# Designing a minibinder against a putative nickel-responsive regulator

The target is a putative nickel-responsive regulator from the TACK group of archaea. Its binding site consists of a beta strand and the helix just before it.

Target sequence: MPGVIRFGVSLPSDVAREFDEVISKVGYKNRSKAILDAVKSFLADLKWTMGGSERVVGSLSFLYDHGVKGLEDYLTDIEHGFRSIITAVLHIHVTDRICHKIIAVEGPAEEIKKLALKIASKKGVEQLKVNVATI

Starting binder sequence: NDLDGLTRRERRRVLGSRAFRALVRSRVGDRFTIRVRILREMVEGRLEPYAHDEAFDARGREIATLNVY

Modelled complex:
């Protein structure tokens, strides 16, 4: 059975006050649960940065300018090249020029990072968000 | 239930198409058309099927698409 470890931390008082205020508003029962969730999220980000073969599941979400020459063809080619980690692609015309694309992914973290970088680096792509969890 | 006997991929396709229709309806109301096709692409030396749904508004403009692999 896993146990718990106790340790103390020091935070700037303005940060600590804001943390307590926000977590209360969003419905956390106590600081420990909120810190646990924050630490888990931080660890996931670090593991994501380190790369590797661990499997993740999640999505990439971004906006792109439909009018940028060659961009849709580029995105289509990239999606084809990463087909093995892509489970679905949703494409929505938000305005005459702006499209929203969500790519559902499952696979090795390193492959999902490669996909995200190739999309984020292309002119006309905005606001790329990666939301993944290890499985 | 109507998903019984489907493979994992087939189930994903059916549920995806249902969610897609609901999304489209939420954006444009009841006046839309969805074209559903099964397309194929070369993946690691094999032709693999995928579902391709396209949604059009009442004027025939594409408003969304969904691929399910």
């Amino acid at each position: 059975m896993p146990g718990v470890i106790r340790f103390g931390v020091s935070l700037p008082s303005d940060v600590a006050r804001e943390f307590d205020e926000v977590i209360s508003k969003v419905g956390y029962k106590n600081r420990s649960k909120a810190i646990l969730d924050a630490v888990k999220s931080f660890l996931a980000d670090l593991k994501w940065t380190m790369g590797g073969s661990e499997r993740v599941v999640g999505s990439l979400s971004f906006l792109y300018d439909h009018g940028v020459k060659g961009l849709e063809d580029y995105l289509t080619d990239i999606e084809h090249g990463f087909r093995s980690i892509i489970t679905a692609v949703l494409h929505i015309h938000v305005t005459d020029r702006i499209c929203h694309k969500i790519i559902a992914v499952e696979g090795p973290a390193e492959e999902i990072k490669k996909l995200a970088l190739k999309i984020a680096s292309k002119k006309g792509v905005e606001q790329l968000k990666v939301n993944v969890a290890t499985i | 239930n109507d998903l019984d006997g489907l493979t994992r991929r087939e189930r994903r396709r059916v549920l995806g198409s249902r969610a897609f229709r609901a999304l489209v309806r939420s954006r444009v109301g009841d006046r839309f058309t969805i074209r559903v096709r099964i397309l194929r692409e070369m993946v690691e030396g094999r032709l693999e099927p995928y579902a391709h749904d396209e949604a059009f508004d009442a004027r025939g403009r594409e408003i969304a698409t969904l691929n399910v692999y």

The binder has 69 residues, and every residue named here with a higher number belongs to the target. The binder's third strand pairs with target Thr87 through His93, its helix covers Leu90 and Ile92, and its first strand meets His80 and Arg83 on the target helix.

Every structure and outcome here comes from a computer prediction, and nothing is measured in a laboratory. Each round mutates the best design so far and is compared with it.

## The paired strands and the helix over them

Round 1. Binder Leu23 rests on target Leu90 and Ile92, Ile63 pairs backbones with His93, and Val68 grazes Thr87 and Ala88. What do L23D, I63N and V68L do?

Prediction: The design ranks far worse. Positions 63 and 68 keep their contacts, but Asp23 has no lasting hold on the target. A charged side chain probably suits this hydrophobic patch poorly.

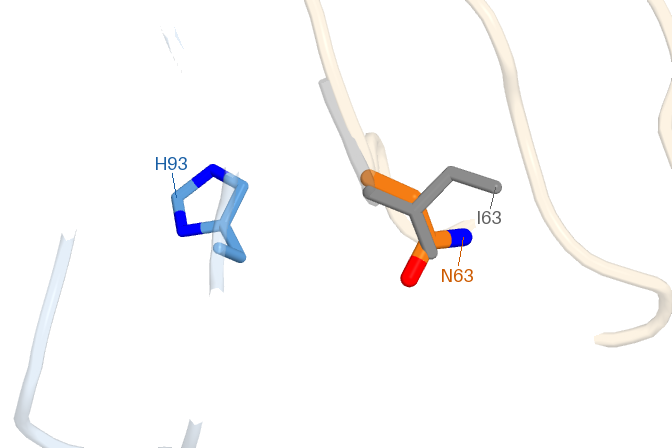
I63N beside target His93, with the old side chain gray, the new one orange and the target blue. Only one of the repeated predictions is pictured each time, with dashes for its possible hydrogen bonds; the text goes by what most predictions agree on, which may be fewer bonds.

Round 2. Leu15, in the binder helix, has no stable target contact, while Leu23 covers Leu90 and Ile92. How do L15E and L23F fare?

Prediction: This is expected to be a stronger binder, and both mutations carry forward. Phe23 lies against Ile92, which binder Arg27 leaves, and Glu62 settles against His93. The ring may cover Ile92 well, though Glu15 could contribute indirectly.

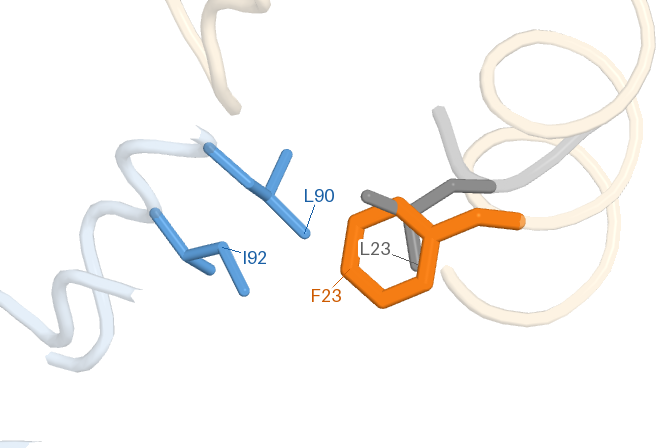
L23F with target Leu90 and Ile92.

Round 3. From the helix, Arg12 touches target Thr87 and Phe23 touches Ile92, while first-strand Val43 meets Arg83. What follows from R12K, F23Y and V43L?

Prediction: Binding is predicted to diminish greatly. Tyr23 and Leu43 keep their partners, but Lys12 loses Thr87. That loss, or a hydroxyl near hydrophobic Ile92, may be responsible.

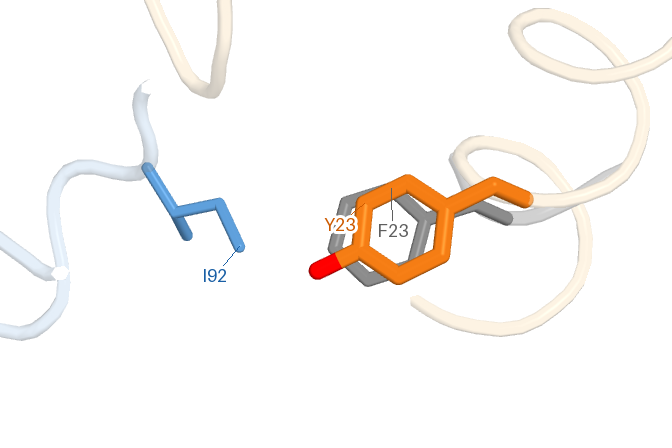
F23Y with target Ile92.

## Around target Arg83

Round 4. Second-strand Glu48 only brushes Arg83. Terminal Tyr69 lies across Arg83, Ile86 and Thr87 and pairs backbones with Thr87. What happens with E48D and Y69T?

Prediction: The variant ranks worse. Asp48 gains a salt bridge to Arg83, and Thr69 hydrogen-bonds to the backbone of Ile86 and Thr87 but packs only against Arg83. The new polar contacts apparently cannot replace the ring's broad surface.

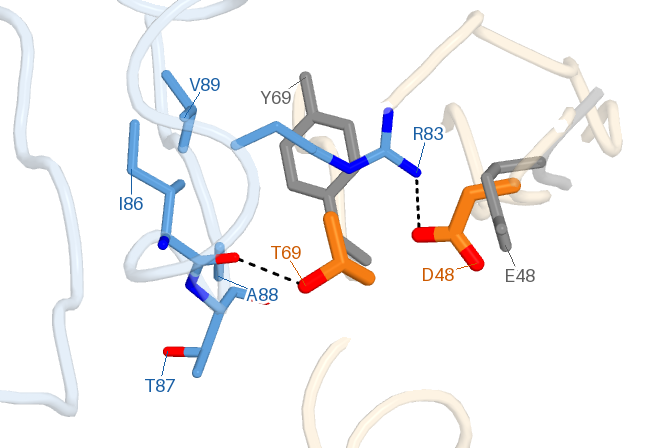
Y69T and E48D near target Arg83, Ile86 and Thr87.

Round 5. Helix residue Arg8 forms a salt bridge with target Glu106. First-strand Glu41 forms another with Arg83 and hydrogen-bonds to His80, while Val43 leans on Arg83. What about R8P, E41D and V43L?

Prediction: A weaker binder is expected. Asp41 and Leu43 still engage Arg83, but the links to His80 and Glu106 disappear. Either loss could matter, and proline may also disturb the helix.

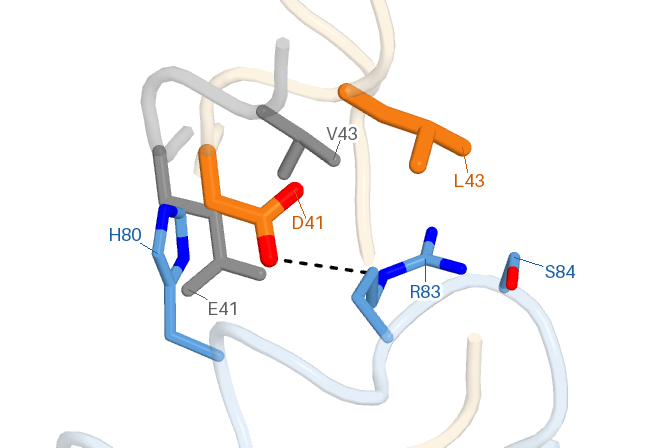
E41D and V43L with target His80, Arg83 and Ser84.

Round 6. Val43 sits against Arg83, and third-strand Asn67 pairs with target Val89. Do V43F and N67D change anything?

Prediction: The rank is about the same, and the variant is set aside. Phe43 reaches Ser84 as well as Arg83, and Asp67 keeps the pairing, which uses only backbone atoms.

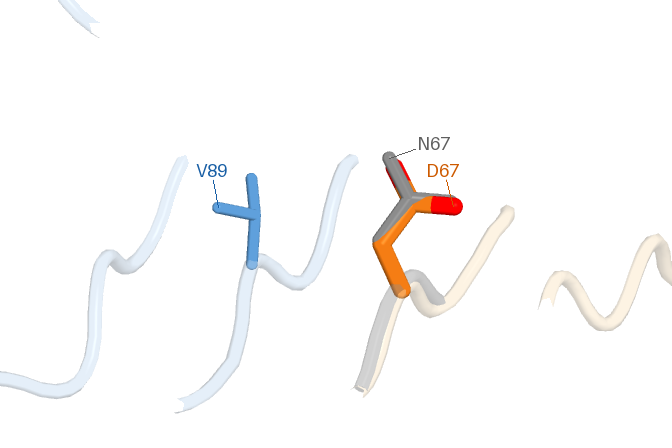
N67D opposite target Val89.

Round 7. Arg12 touches Thr87, third-strand Leu66 touches Leu90, and Tyr69 spans Arg83, Ile86 and Thr87. Where do R12Y, L66Y and Y69Q lead?

Prediction: The design ranks far worse, although Tyr12 reaches Thr87, Ala88 and Ala104. Tyr66 trades Leu90 for Ala88, Gln69 packs only against Ile86, and Glu41 loses its salt bridge. The losses at Leu90 and Arg83 seem to outweigh the gains.

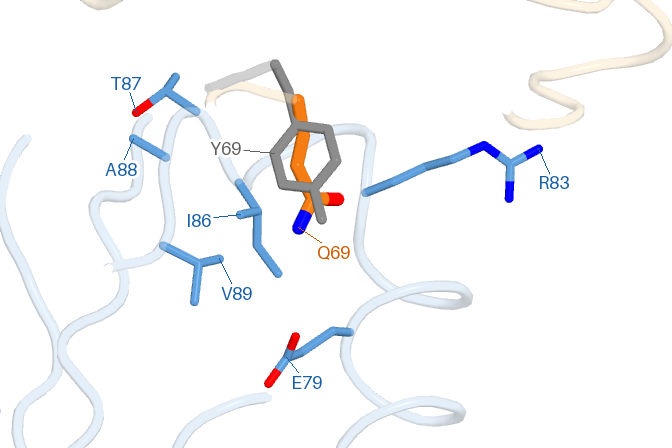
Y69Q near target Arg83, Ile86 and Thr87.

## Along the target strand and its flanks

Round 8. Helix residue Arg13 has no regular target partner, while Ile63 and Asn67 pair with His93 and Val89. What is the effect of R13F, I63V and N67D?

Prediction: Together they are predicted to boost binding, and all three are kept. Both pairings persist and Arg27 returns to Ile92, while Phe13 makes no lasting contact. The contacts do not reveal which mutation helps.

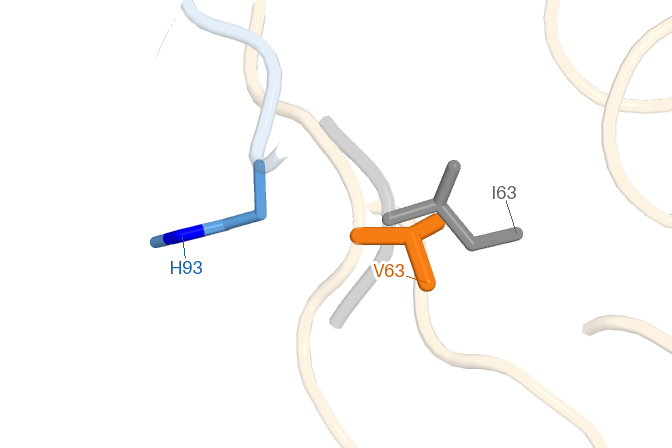
I63V opposite target His93.

Round 9. Helix residues Phe20 and Phe23 cover target Leu90 and Ile92, respectively, and Asp67 pairs with Val89. How do F20I, F23T and D67S compare?

Prediction: They rank worse. Thr23 and Ser67 keep their partners and Arg27 bonds to the Val94 backbone, but Ile20 loses Leu90. Smaller side chains probably shield the hydrophobic patch less well.

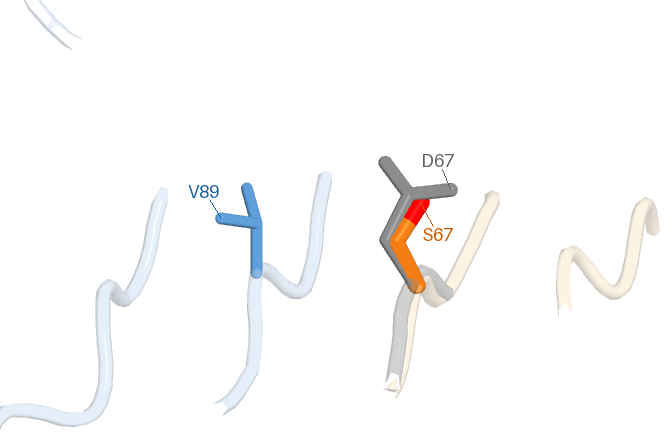
D67S opposite target Val89.

Round 10. Arg27 reaches from the helix to Ile92, and Glu41 pairs its charge with Arg83. What comes of R27E and E41Q?

Prediction: Predicted binding is essentially unchanged, and neither is kept. Glu27 leaves Ile92, while Gln41 hydrogen-bonds to His80 and Arg83. Those bonds may stand in for the salt bridge.

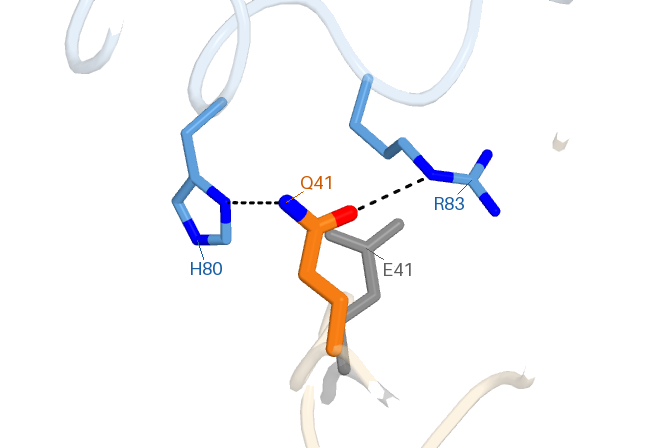
E41Q with target His80 and Arg83.

Round 11. Third-strand Ala64 sits against Ile92, Val68 skims Thr87 and Ala88, and Tyr69 covers Arg83, Ile86 and Thr87. What do A64S, V68H and Y69E bring?

Prediction: A much weaker binder is expected. It cannot be placed reliably on the target, so its contacts are unknown. Making three interface side chains more polar may remove too much hydrophobic surface.

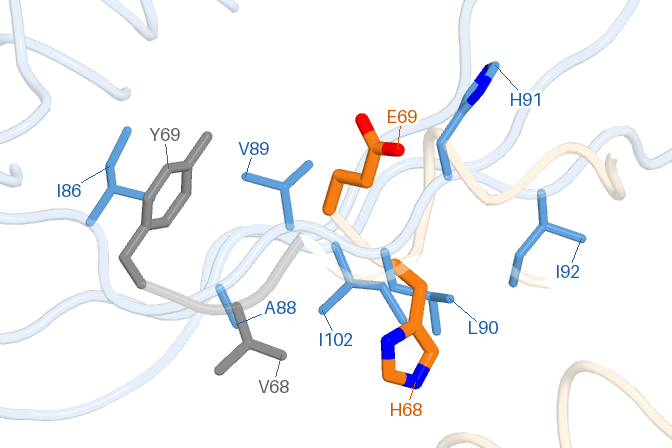
Y69E and V68H, overlaid on the earlier design's pose, near target Ile86, Ala88 and Val89.

Round 12. Arg27 and Ala64 both touch target Ile92. How does the design respond to R27Y and A64R?

Prediction: It ranks far worse. Tyr27 loses Ile92, Arg64 retains it, and Phe23 adds Leu90. Since round 10 tolerates losing the contact at 27, a bulky, charged arginine beside Ile92 is the likelier cause.

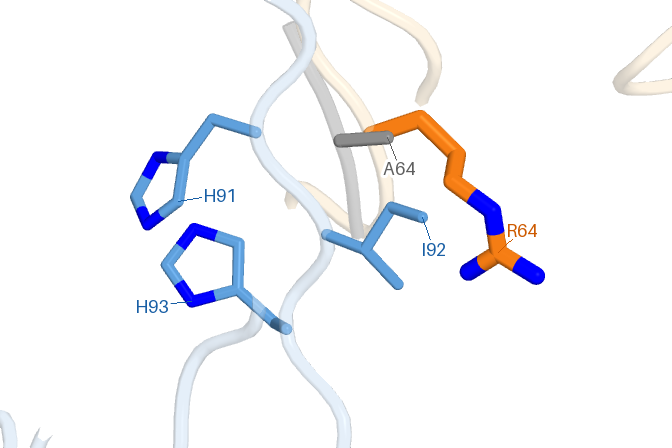
A64R with target His91, Ile92 and His93.

Round 13. Glu41 bridges to Arg83, loop residue Glu62 hydrogen-bonds to His93, and Leu66 meets Leu90. What results from E41R, E62R and L66I?

Prediction: The set is predicted to diminish binding. Ile66 keeps Leu90, but both arginines hardly reach their partners and Tyr69 slips off Arg83. Repulsion between Arg41 and target Arg83 may contribute.

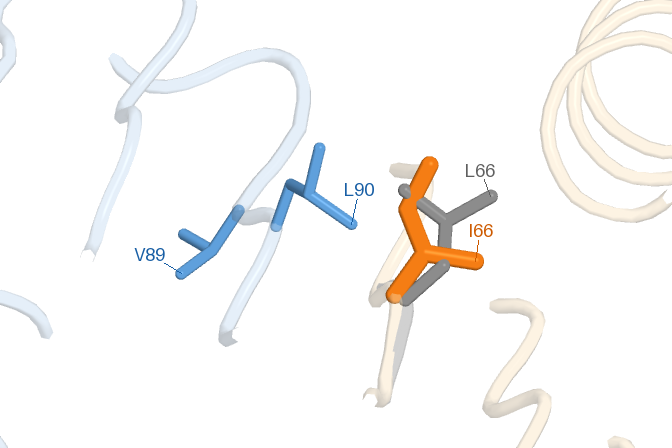
L66I with target Val89 and Leu90.

## The binder's second strand and nearby loop

Round 14. Second-strand Asp53 and Glu54 and loop residue Arg59 lack stable target contacts. Do D53L, E54T and R59A matter?

Prediction: The variant ranks worse, with all three still out of steady contact. Elsewhere, Arg8 bridges to Glu106, Arg27 leaves Ile92, and binder Arg9 nears the like-charged Arg83. The effect is probably indirect, and the contacts do not settle its cause.

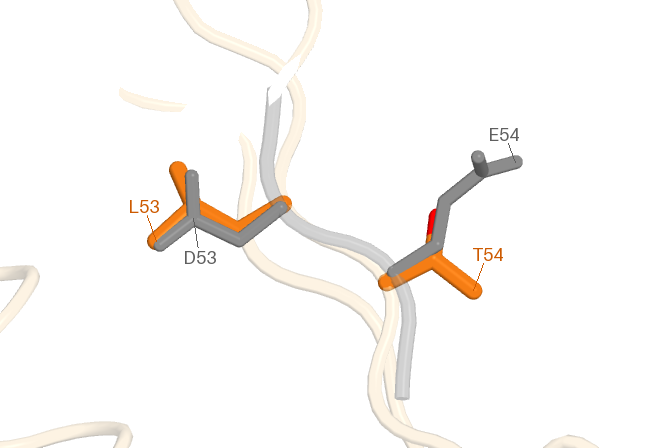
D53L and E54T, with no target residue near enough to draw.

## Both ends of the paired strands

Round 15. Glu41 and Tyr69 share target Arg83, and the tyrosine also covers Ile86 and Thr87. What happens with the hydrophobic pair E41V and Y69L?

Prediction: This is expected to be a weaker binder. Both still touch Arg83 and Leu69 keeps Thr87, but the salt bridge and the Ile86 contact vanish. Hydrophobicity alone seems insufficient here.

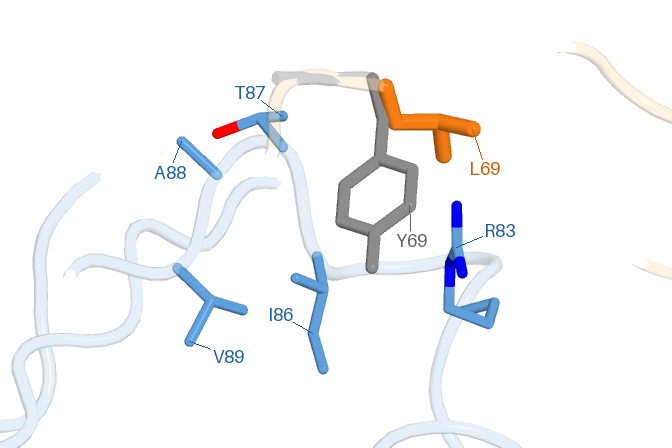
Y69L near target Arg83, Ile86 and Thr87.

Round 16. First-strand Met42 brushes His80, Arg59 has no fixed target partner, and Val63 pairs with His93. How do M42P, R59A and V63I rank?

Prediction: They rank about level and are not adopted. Pro42 leaves His80 and Arg27 leaves Ile92, while Ile63 keeps the pairing. This hints that Val63 does not drive the gain in round 8, nor R59A the loss in round 14.

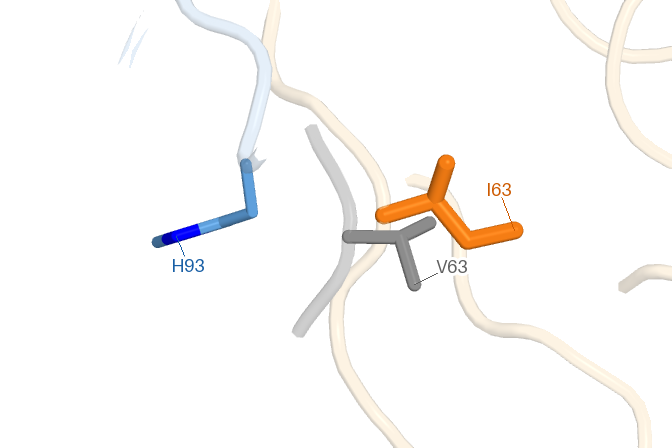
V63I opposite target His93.

Round 17. Third-strand Thr65 pairs with target His91, and Tyr69 rests across Arg83, Ile86 and Thr87. What do T65L and Y69Q do?

Prediction: Binding is predicted to diminish sharply. Leu65 adds packing against His91, and Gln69 hydrogen-bonds to Arg83 but misses Ile86, while Glu62 loses its bond to His93. The missing ring is a plausible cause, since every variant without it ranks worse.

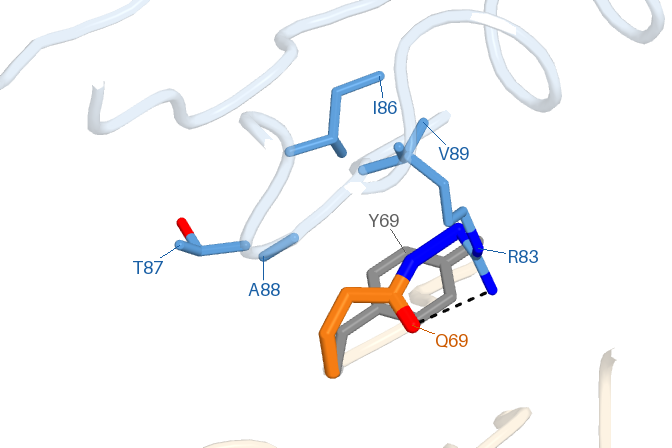
Y69Q with target Arg83 and Ile86 through Val89.

Round 18. Glu41 forms its salt bridge with Arg83, and Ala64 nestles against Ile92. What follows from E41F and A64S?

Prediction: The design ranks worse. Phe41 touches Arg83 without pairing charges, and Ser64 exchanges Ile92 for a hydrogen bond to the His91 backbone. Either lost interaction could explain the drop.

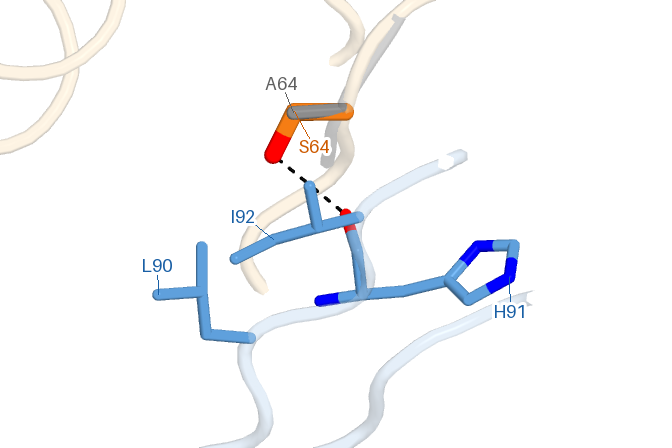
A64S with target Leu90, His91 and Ile92.

## The whole interface

The best design comes from round 8 and carries R13F, L15E, L23F, I63V and N67D. It ranks far better than the start, and its interface is predicted with confidence.

Final binder sequence: NDLDGLTRRERRFVEGSRAFRAFVRSRVGDRFTIRVRILREMVEGRLEPYAHDEAFDARGREVATLDVY

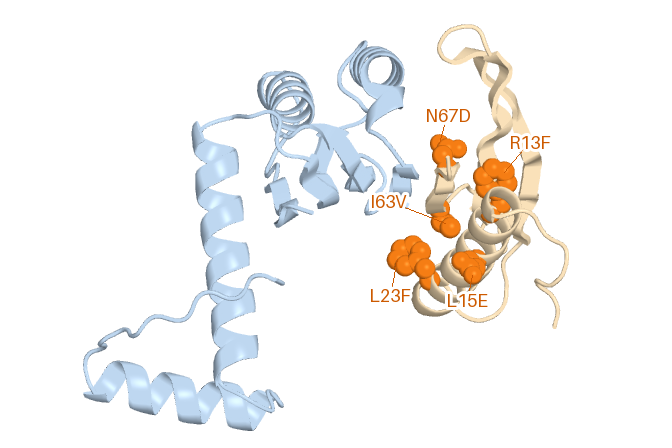
The final complex, with the target pale blue, the binder pale orange and the mutated side chains as orange spheres.

Because every round combines mutations, the preferences of single positions remain inferences. The predictions favor a binder whose backbone at 63, 65, 67 and 69 pairs with target His93, His91, Val89 and Thr87. They also favor hydrophobic cover for Leu90 and Ile92, supplied by phenylalanines at 20 and 23, leucine at 66 and a small alanine at 64. Around target Arg83, they favor tyrosine at 69, a nonpolar residue such as valine at 43, and glutamate or glutamine at 41. At the other end, Glu62 offers His93 a hydrogen bond.

The predictions argue against replacing Tyr69, putting polar or charged groups at 23 or 64, and making 41 positive or hydrophobic. Extra contacts elsewhere do not appear to make up for such changes.